The starting design is a 76-residue minibinder that lays its first helix across its target, the phage protein Gp138 N-terminal domain-containing protein. A second helix and the loop after it extend the interface. All structures and binding outcomes described here come from computation rather than measurement.

Target sequence: MDKYAQLAWNIKEIAARDPRFKNAFKLPINGIVKDVENDTCTVEIRKDFEVSGIKLKSTANKEDNLLVIPKIGSKVTLMSLDGSVDNLCVIKVDAAEKLIFNENGLNIEIDSTDGKVKIKNDNASLFDLLQDLTNLLKQLKVYTAVGPSGTPLPDSIISIEKFEKDFKMLLK

Starting design: SEEEKEARRLEIASQIMMIPFDEFLEEAEELEKKGELSEEKKETKKLAKKIMKQHDKAVAEAKRTGKPFSLELDLN

In silico complex, binder last:
Amino acid sequence: MDKYAQLAWNIKEIAARDPRFKNAFKLPINGIVKDVENDTCTVEIRKDFEVSGIKLKSTANKEDNLLVIPKIGSKVTLMSLDGSVDNLCVIKVDAAEKLIFNENGLNIEIDSTDGKVKIKNDNASLFDLLQDLTNLLKQLKVYTAVGPSGTPLPDSIISIEKFEKDFKMLLK
Amino acid sequence: SEEEKEARRLEIASQIMMIPFDEFLEEAEELEKKGELSEEKKETKKLAKKIMKQHDKAVAEAKRTGKPFSLELDLN
């Protein structure tokens, strides 16, 4: 008798006592994150037993991703998408370290480790655009009745530099 | 190897099958501490422990010997 036939027999003998006993592969699986490897993680699903290659991606294709990166040591909830052990995925995280979106060249990262957000594509980043804007404002000159102006006044430069400091605390 | 990958899949499957037993036993132990565990659930607790002990022994044997996981239950 193969192993799966023996396990199915175990379920039949005890199945009426608790509905969870016959539905193990149809139920969410709780575990503790032990490691994260790009778009997969390693989760301890029973004491001293780890499973690697658990999927973090919410998207189907391999080039695009929507990821919630759980904190190591935090609890996650898993589910098999097809009842096999080869297709385990995270359906819920209790603590997220990072959110990552990559779609068609657009990248967004929300990062709890440094408290910053990154927004960029192949052509530009929000951080760089704001840096470029502050540099432009510091060098701005306009025509006046007597010719080109000088650079902005010192109190305007102070305000621009405060804006620069503030966005650098939020963006990267 | 394909044989090692298949042995690993079976090991993972066997562990997943035991998770509901872990959950039941934790709940039953807490109820027993409160004096609220029914006789029916006491019987279920005894049976679940027996199944899990034999399962964990079979997993350990498969790991020790490198042979495929095999489990034959004795529920008497």

Along the binder's first helix, Ile12, Ile16 and Ile19 cover a nonpolar target surface that includes Phe25, Ile29, Ile45 and Phe49. Further on, binder Phe21 and Phe24 join the second helix around target Ile14, Arg17 and the target's own Phe21. Salt bridges reach target Arg20, Arg46 and Asp86.

Each variant makes one swap in the current lead, the best binder so far, and is compared with it.

## Variant 1: Phe21Trp

The short version for Phe21Trp: much worse predicted binding. In the starting design, this phenylalanine rests against target Ile14 and Phe21. With tryptophan, the binder cannot be placed reliably, so there are no new contacts to interpret. The larger ring may simply not fit. Phenylalanine stays.

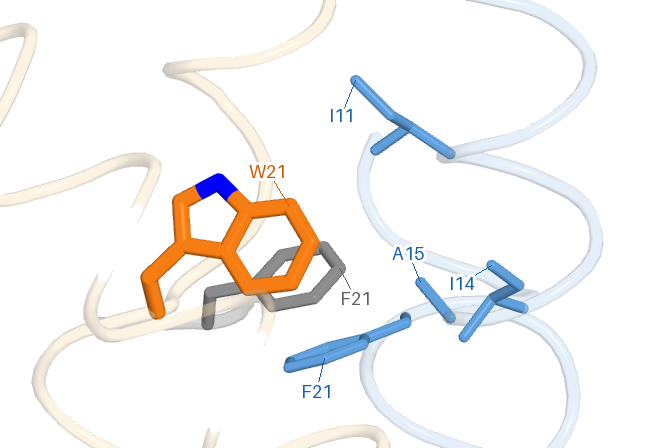
Phe21Trp, with the old side chain in gray, the new one in orange, and target Ile11, Ile14, Ala15 and Phe21 in blue. These views use one predicted model apiece and draw its polar contacts as dashes; only those that persist from model to model count as bonds in the text.

## Variant 2: Leu71Tyr

With Leu71Tyr installed, the design is expected to bind about equally well. Leu71, in the binder's loop, hydrogen-bonds through its backbone to target Gln6, whereas tyrosine only grazes target Leu7 and Ile11. Neither side chain seems to contribute much, and leucine is retained.

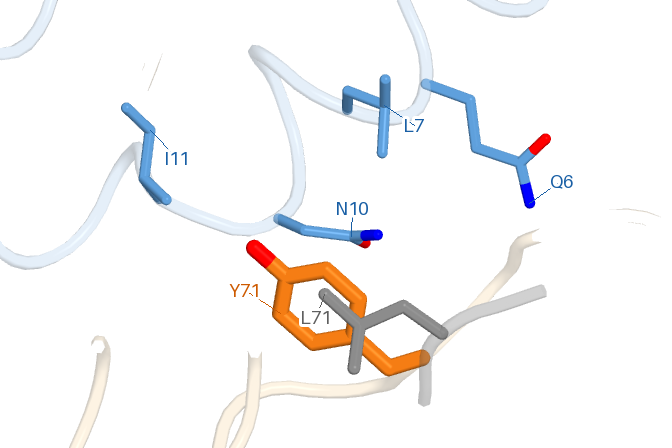
Leu71Tyr beside target Gln6, Leu7, Asn10 and Ile11.

## Variant 3: Gln15His

As far as predicted binding goes, Gln15His is beneficial. On the first helix, glutamine and histidine both hydrogen-bond to target Arg46 and lie against it and Phe49, so the contacts do not explain the gain. Perhaps the flat, less flexible ring fits these neighbors better. This variant becomes the current lead.

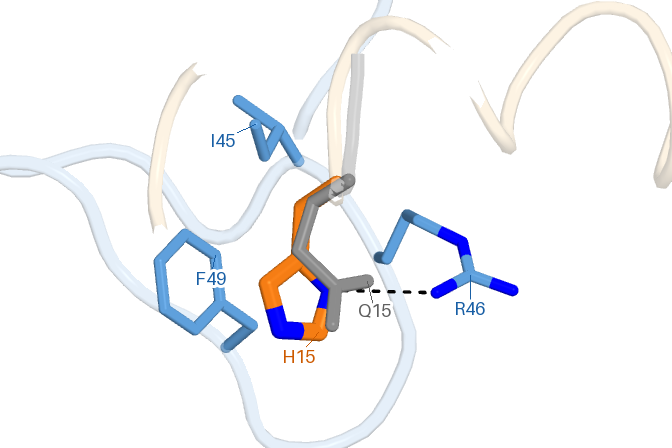
Gln15His with target Ile45, Arg46 and Phe49.

## Variant 4: Thr44Ala

In short, Thr44Ala is predicted to weaken binding. Threonine, on the second helix, hydrogen-bonds to target Arg17 and nestles against it and target Phe21. Alanine has neither the hydroxyl nor the reach, and makes no lasting contact.

Binder His15 also loses its packing against target Arg46, and binder Ile16 and Pro20 lose target Ala24, suggesting that Thr44 helps seat the wider interface. The swap is dropped.

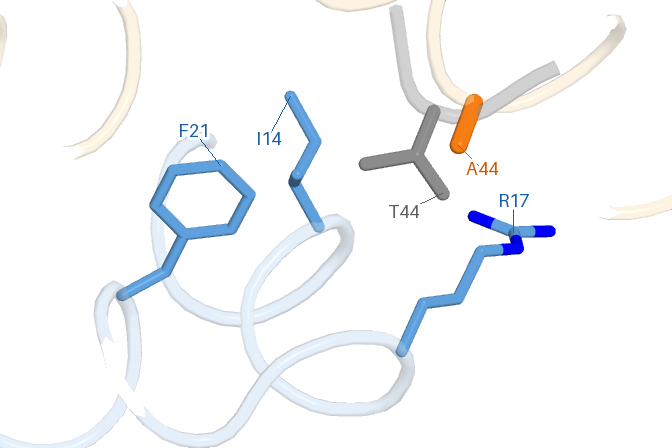
Thr44Ala near target Ile14, Arg17 and Phe21.

## Variant 5: Ile19Asn

With Ile19Asn in place, the design is modelled as an inferior binder. This first-helix isoleucine fits against target Ile29, Ile45 and Arg46, which asparagine only brushes. The hydrogen bond from binder His15 to target Arg46 disappears, as does the contact of binder Ile16 with target Ala24. A small polar amide is probably a poor cover for this largely greasy patch. Isoleucine stays.

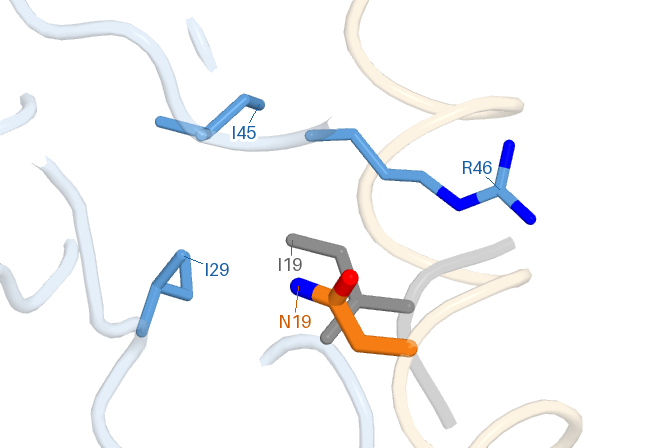
Ile19Asn alongside target Ile29, Ile45 and Arg46.

## Variant 6: Phe24Leu

For computed binding, Phe24Leu is detrimental. The phenylalanine ring extends from the first helix to meet target Phe21, while leucine makes only glancing contact with target Asp18, Arg20 and Phe21. Binder Pro20 also loses target Ala24, and binder Thr44 loses target Phe21. Since leucine is hydrophobic too, the ring's size or shape seems to matter. The current lead stands.

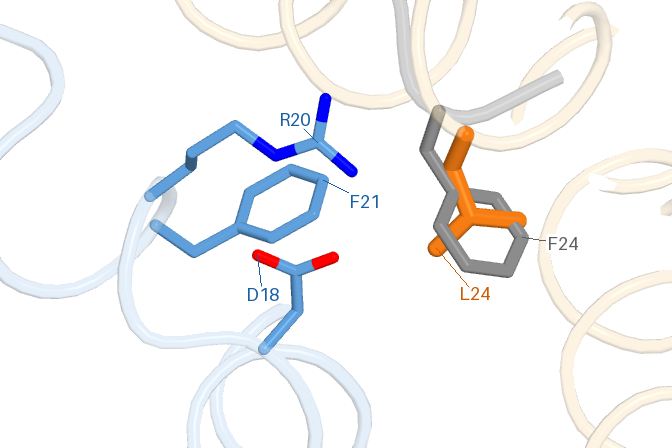
Phe24Leu with target Asp18, Arg20 and Phe21.

## Variant 7: Pro20Arg

The short version for Pro20Arg: better predicted binding. Proline, within the first helix, touches target Arg20, Phe21 and Ala24. Arginine keeps those partners, reaches target Leu27, and hydrogen-bonds to the target backbone at Ala24, Leu27 and Pro28. Its long side chain ends in donors well suited to backbone carbonyls, which plausibly explains the gain. Removing a proline may also relax the helix.

Elsewhere, binder Met17 gains target Phe21 and binder Phe24 gains target Asp18, while binder His15 lets go of target Arg46 and binder Ile16 of target Ala24. This variant, which also carries Gln15His, becomes the current lead.

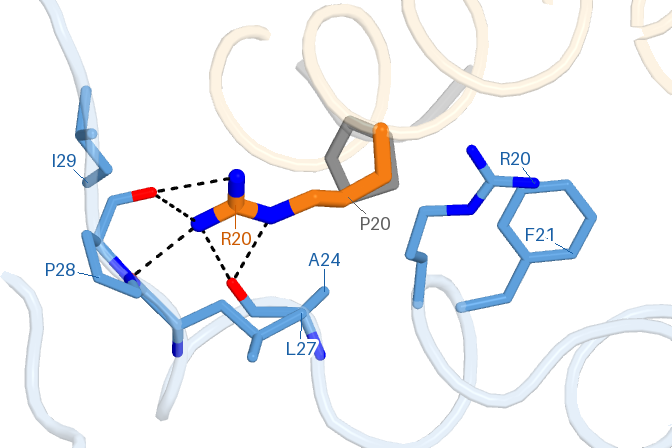
Pro20Arg among target Arg20, Phe21, Ala24, Leu27, Pro28 and Ile29.

## Variant 8: Glu11Met

With Glu11Met installed, the prediction is an equivalent binder. Both side chains lean from the first helix onto target Phe49. Glutamate's methylene groups may already supply the nonpolar contact available here, and the swap is not kept.

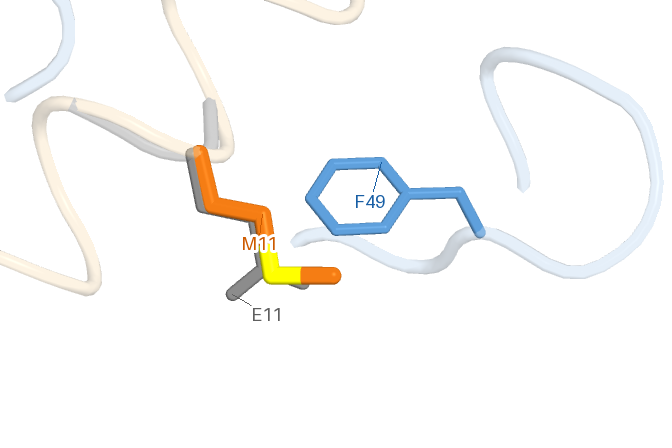
Glu11Met beside target Phe49.

## Variant 9: Glu11Tyr

As far as modelled binding goes, Glu11Tyr is neutral. Tyrosine, like glutamate, meets target Phe49 and finds no further partner. Charged, aliphatic and aromatic residues fare alike, suggesting a tolerant position. Glutamate remains.

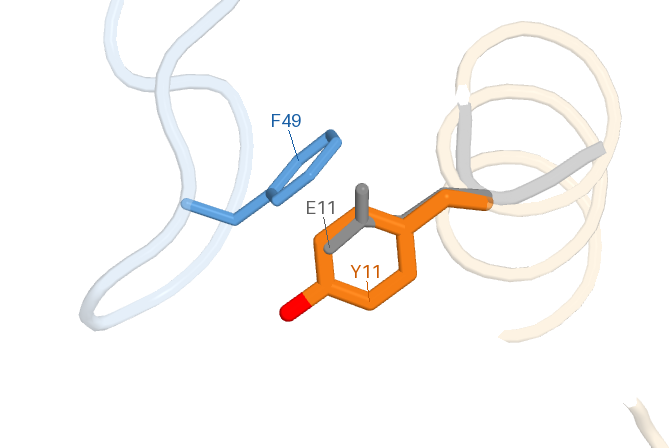
Glu11Tyr beside target Phe49.

## Variant 10: Met17Leu

In brief, Met17Leu leaves predicted binding about the same. In the current lead, this first-helix methionine contacts target Phe21, Ala24 and Phe25. The shorter leucine merely skims Ala24, while binder Leu75 picks up target Glu13. That gain might offset the loss, or methionine's contacts may count for little. Methionine is retained.

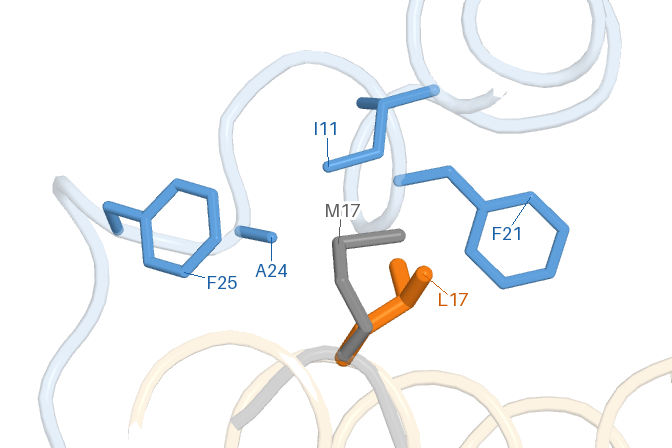
Met17Leu with target Ile11, Phe21, Ala24 and Phe25.

## Variant 11: Arg9Leu

Carrying Arg9Leu, the design is expected to be a comparable binder. Arginine, early in the first helix, lies against target Tyr4, Val85 and Asp86 and forms a salt bridge with Asp86. Leucine keeps these neighbors without the charge, and binder Ile16 gains target Val85. The salt bridge appears dispensable when the packing is preserved. Arginine stays.

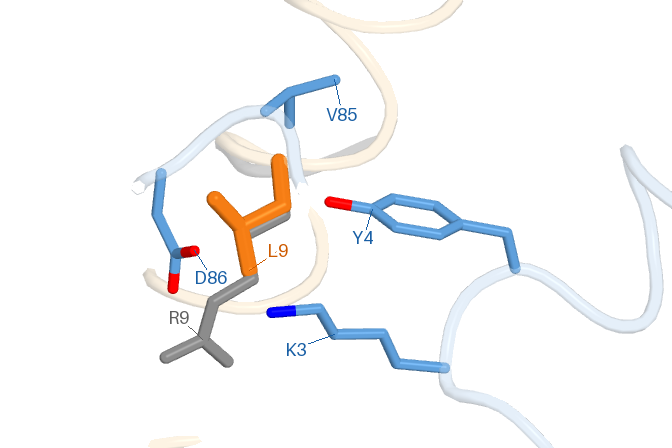
Arg9Leu near target Lys3, Tyr4, Val85 and Asp86.

## Variant 12: Met52Ala

For predicted affinity, Met52Ala is neutral. This second-helix methionine hardly reaches target Arg46, and alanine has no stable target contact, so there is probably little to lose. Binder His15 recovers its hydrogen bond to Arg46 without evident net benefit. The swap is set aside.

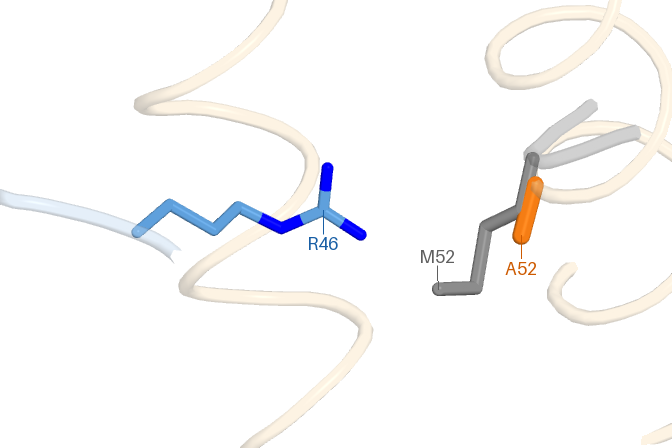
Met52Ala with target Arg46.

## Variant 13: Arg8Lys

The short version for Arg8Lys: no real change in expected binding. From the first helix, arginine rests on target Phe49 and hydrogen-bonds to the backbone of target Glu50. Lysine keeps the charge but sustains neither interaction, which suggests that they add little. The current lead is unchanged.

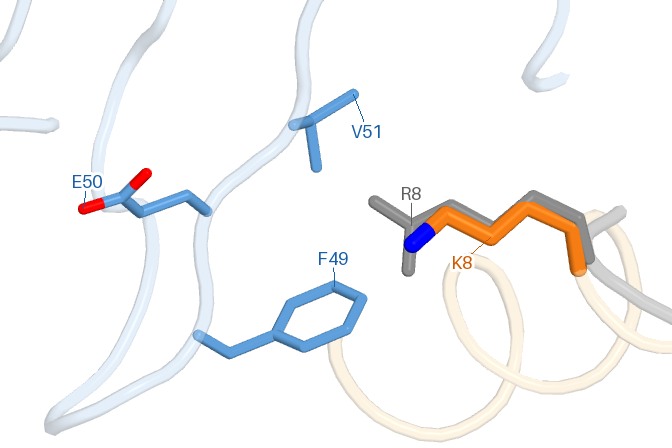
Arg8Lys alongside target Phe49, Glu50 and Val51.

## Variant 14: Arg8Leu

With Arg8Leu installed, the design is predicted to bind much as before. Leucine likewise loses target Phe49 and Glu50, and removes the positive charge as well. Read together with the lysine variant, this implies that neither the contacts nor the charge is essential. The swap is not adopted.

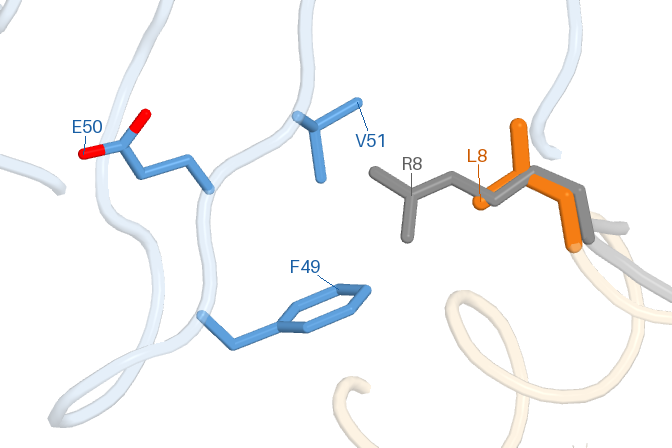
Arg8Leu alongside target Phe49, Glu50 and Val51.

## Variant 15: Ala13Phe

As far as computed binding goes, Ala13Phe is neutral. On the first helix, alanine touches target Tyr4 and Phe25, whereas phenylalanine touches target Leu7 and Phe25. There seems to be room for a ring, but it only trades one partner for another. Alanine stays.

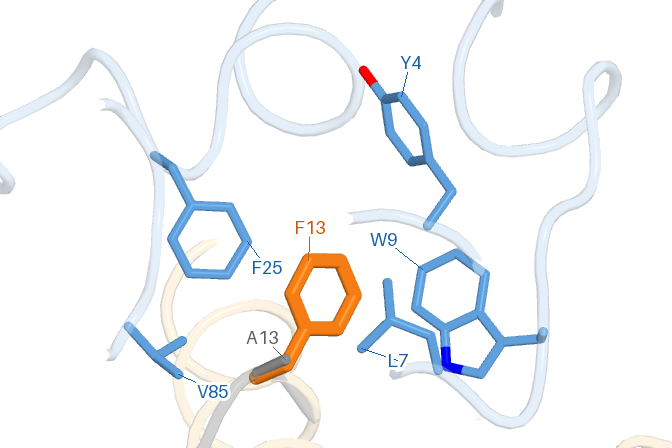
Ala13Phe among target Tyr4, Leu7, Trp9, Phe25 and Val85.

## Variant 16: His15Asn

In short, His15Asn makes little difference to predicted binding. In the current lead, histidine's remaining partner is target Phe49. Asparagine preserves that contact, and binder Glu6 gains target Tyr4. A ring therefore seems unnecessary at position 15, at least alongside Pro20Arg, and histidine's earlier advantage over glutamine remains unexplained. Histidine is kept.

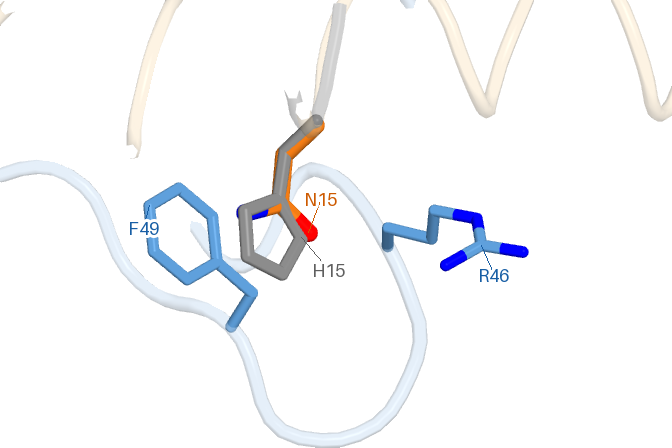
His15Asn with target Arg46 and Phe49.

## What the target wants

The best design overall is variant 7, which combines Gln15His and Pro20Arg. It is predicted to bind far better than the starting design, and its interface is modelled with confidence.

Final design: SEEEKEARRLEIASHIMMIRFDEFLEEAEELEKKGELSEEKKETKKLAKKIMKQHDKAVAEAKRTGKPFSLELDLN

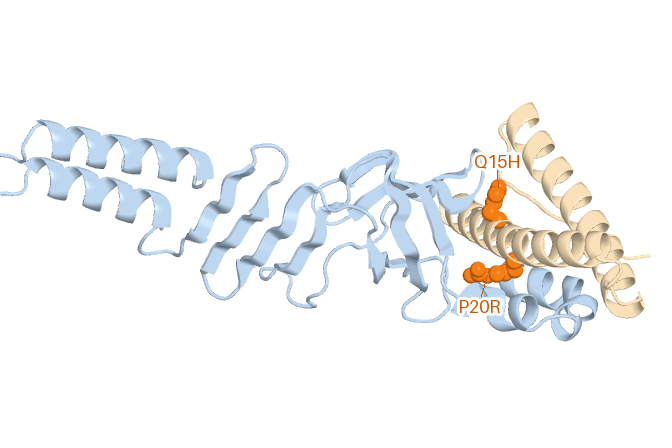
The final complex, with the target in pale blue, the binder in pale orange, and the Gln15His and Pro20Arg side chains as orange spheres.

The predictions favor an interface carried by binder positions 19, 20, 21 and 24 on the first helix and 44 on the second. Position 19 suits a branched hydrophobe against target Ile45 and Arg46, and position 20 an arginine that reaches the target backbone at Ala24, Leu27 and Pro28. Phenylalanines at 21 and 24 meet target Phe21, while threonine at 44 offers both packing and a hydrogen bond to target Arg17. At position 15, beside target Phe49, histidine is favored over glutamine, and asparagine serves about as well in the final design.

Binder positions 8, 9, 11, 13, 17, 52 and 71 tolerate the swaps tried without predicted gain, while other contacting residues, such as binder Ile12 and Ile16, remain untested. The predictions argue against a small polar residue at 19, leucine at 24, alanine at 44 and, most strongly, the bulk of tryptophan at 21.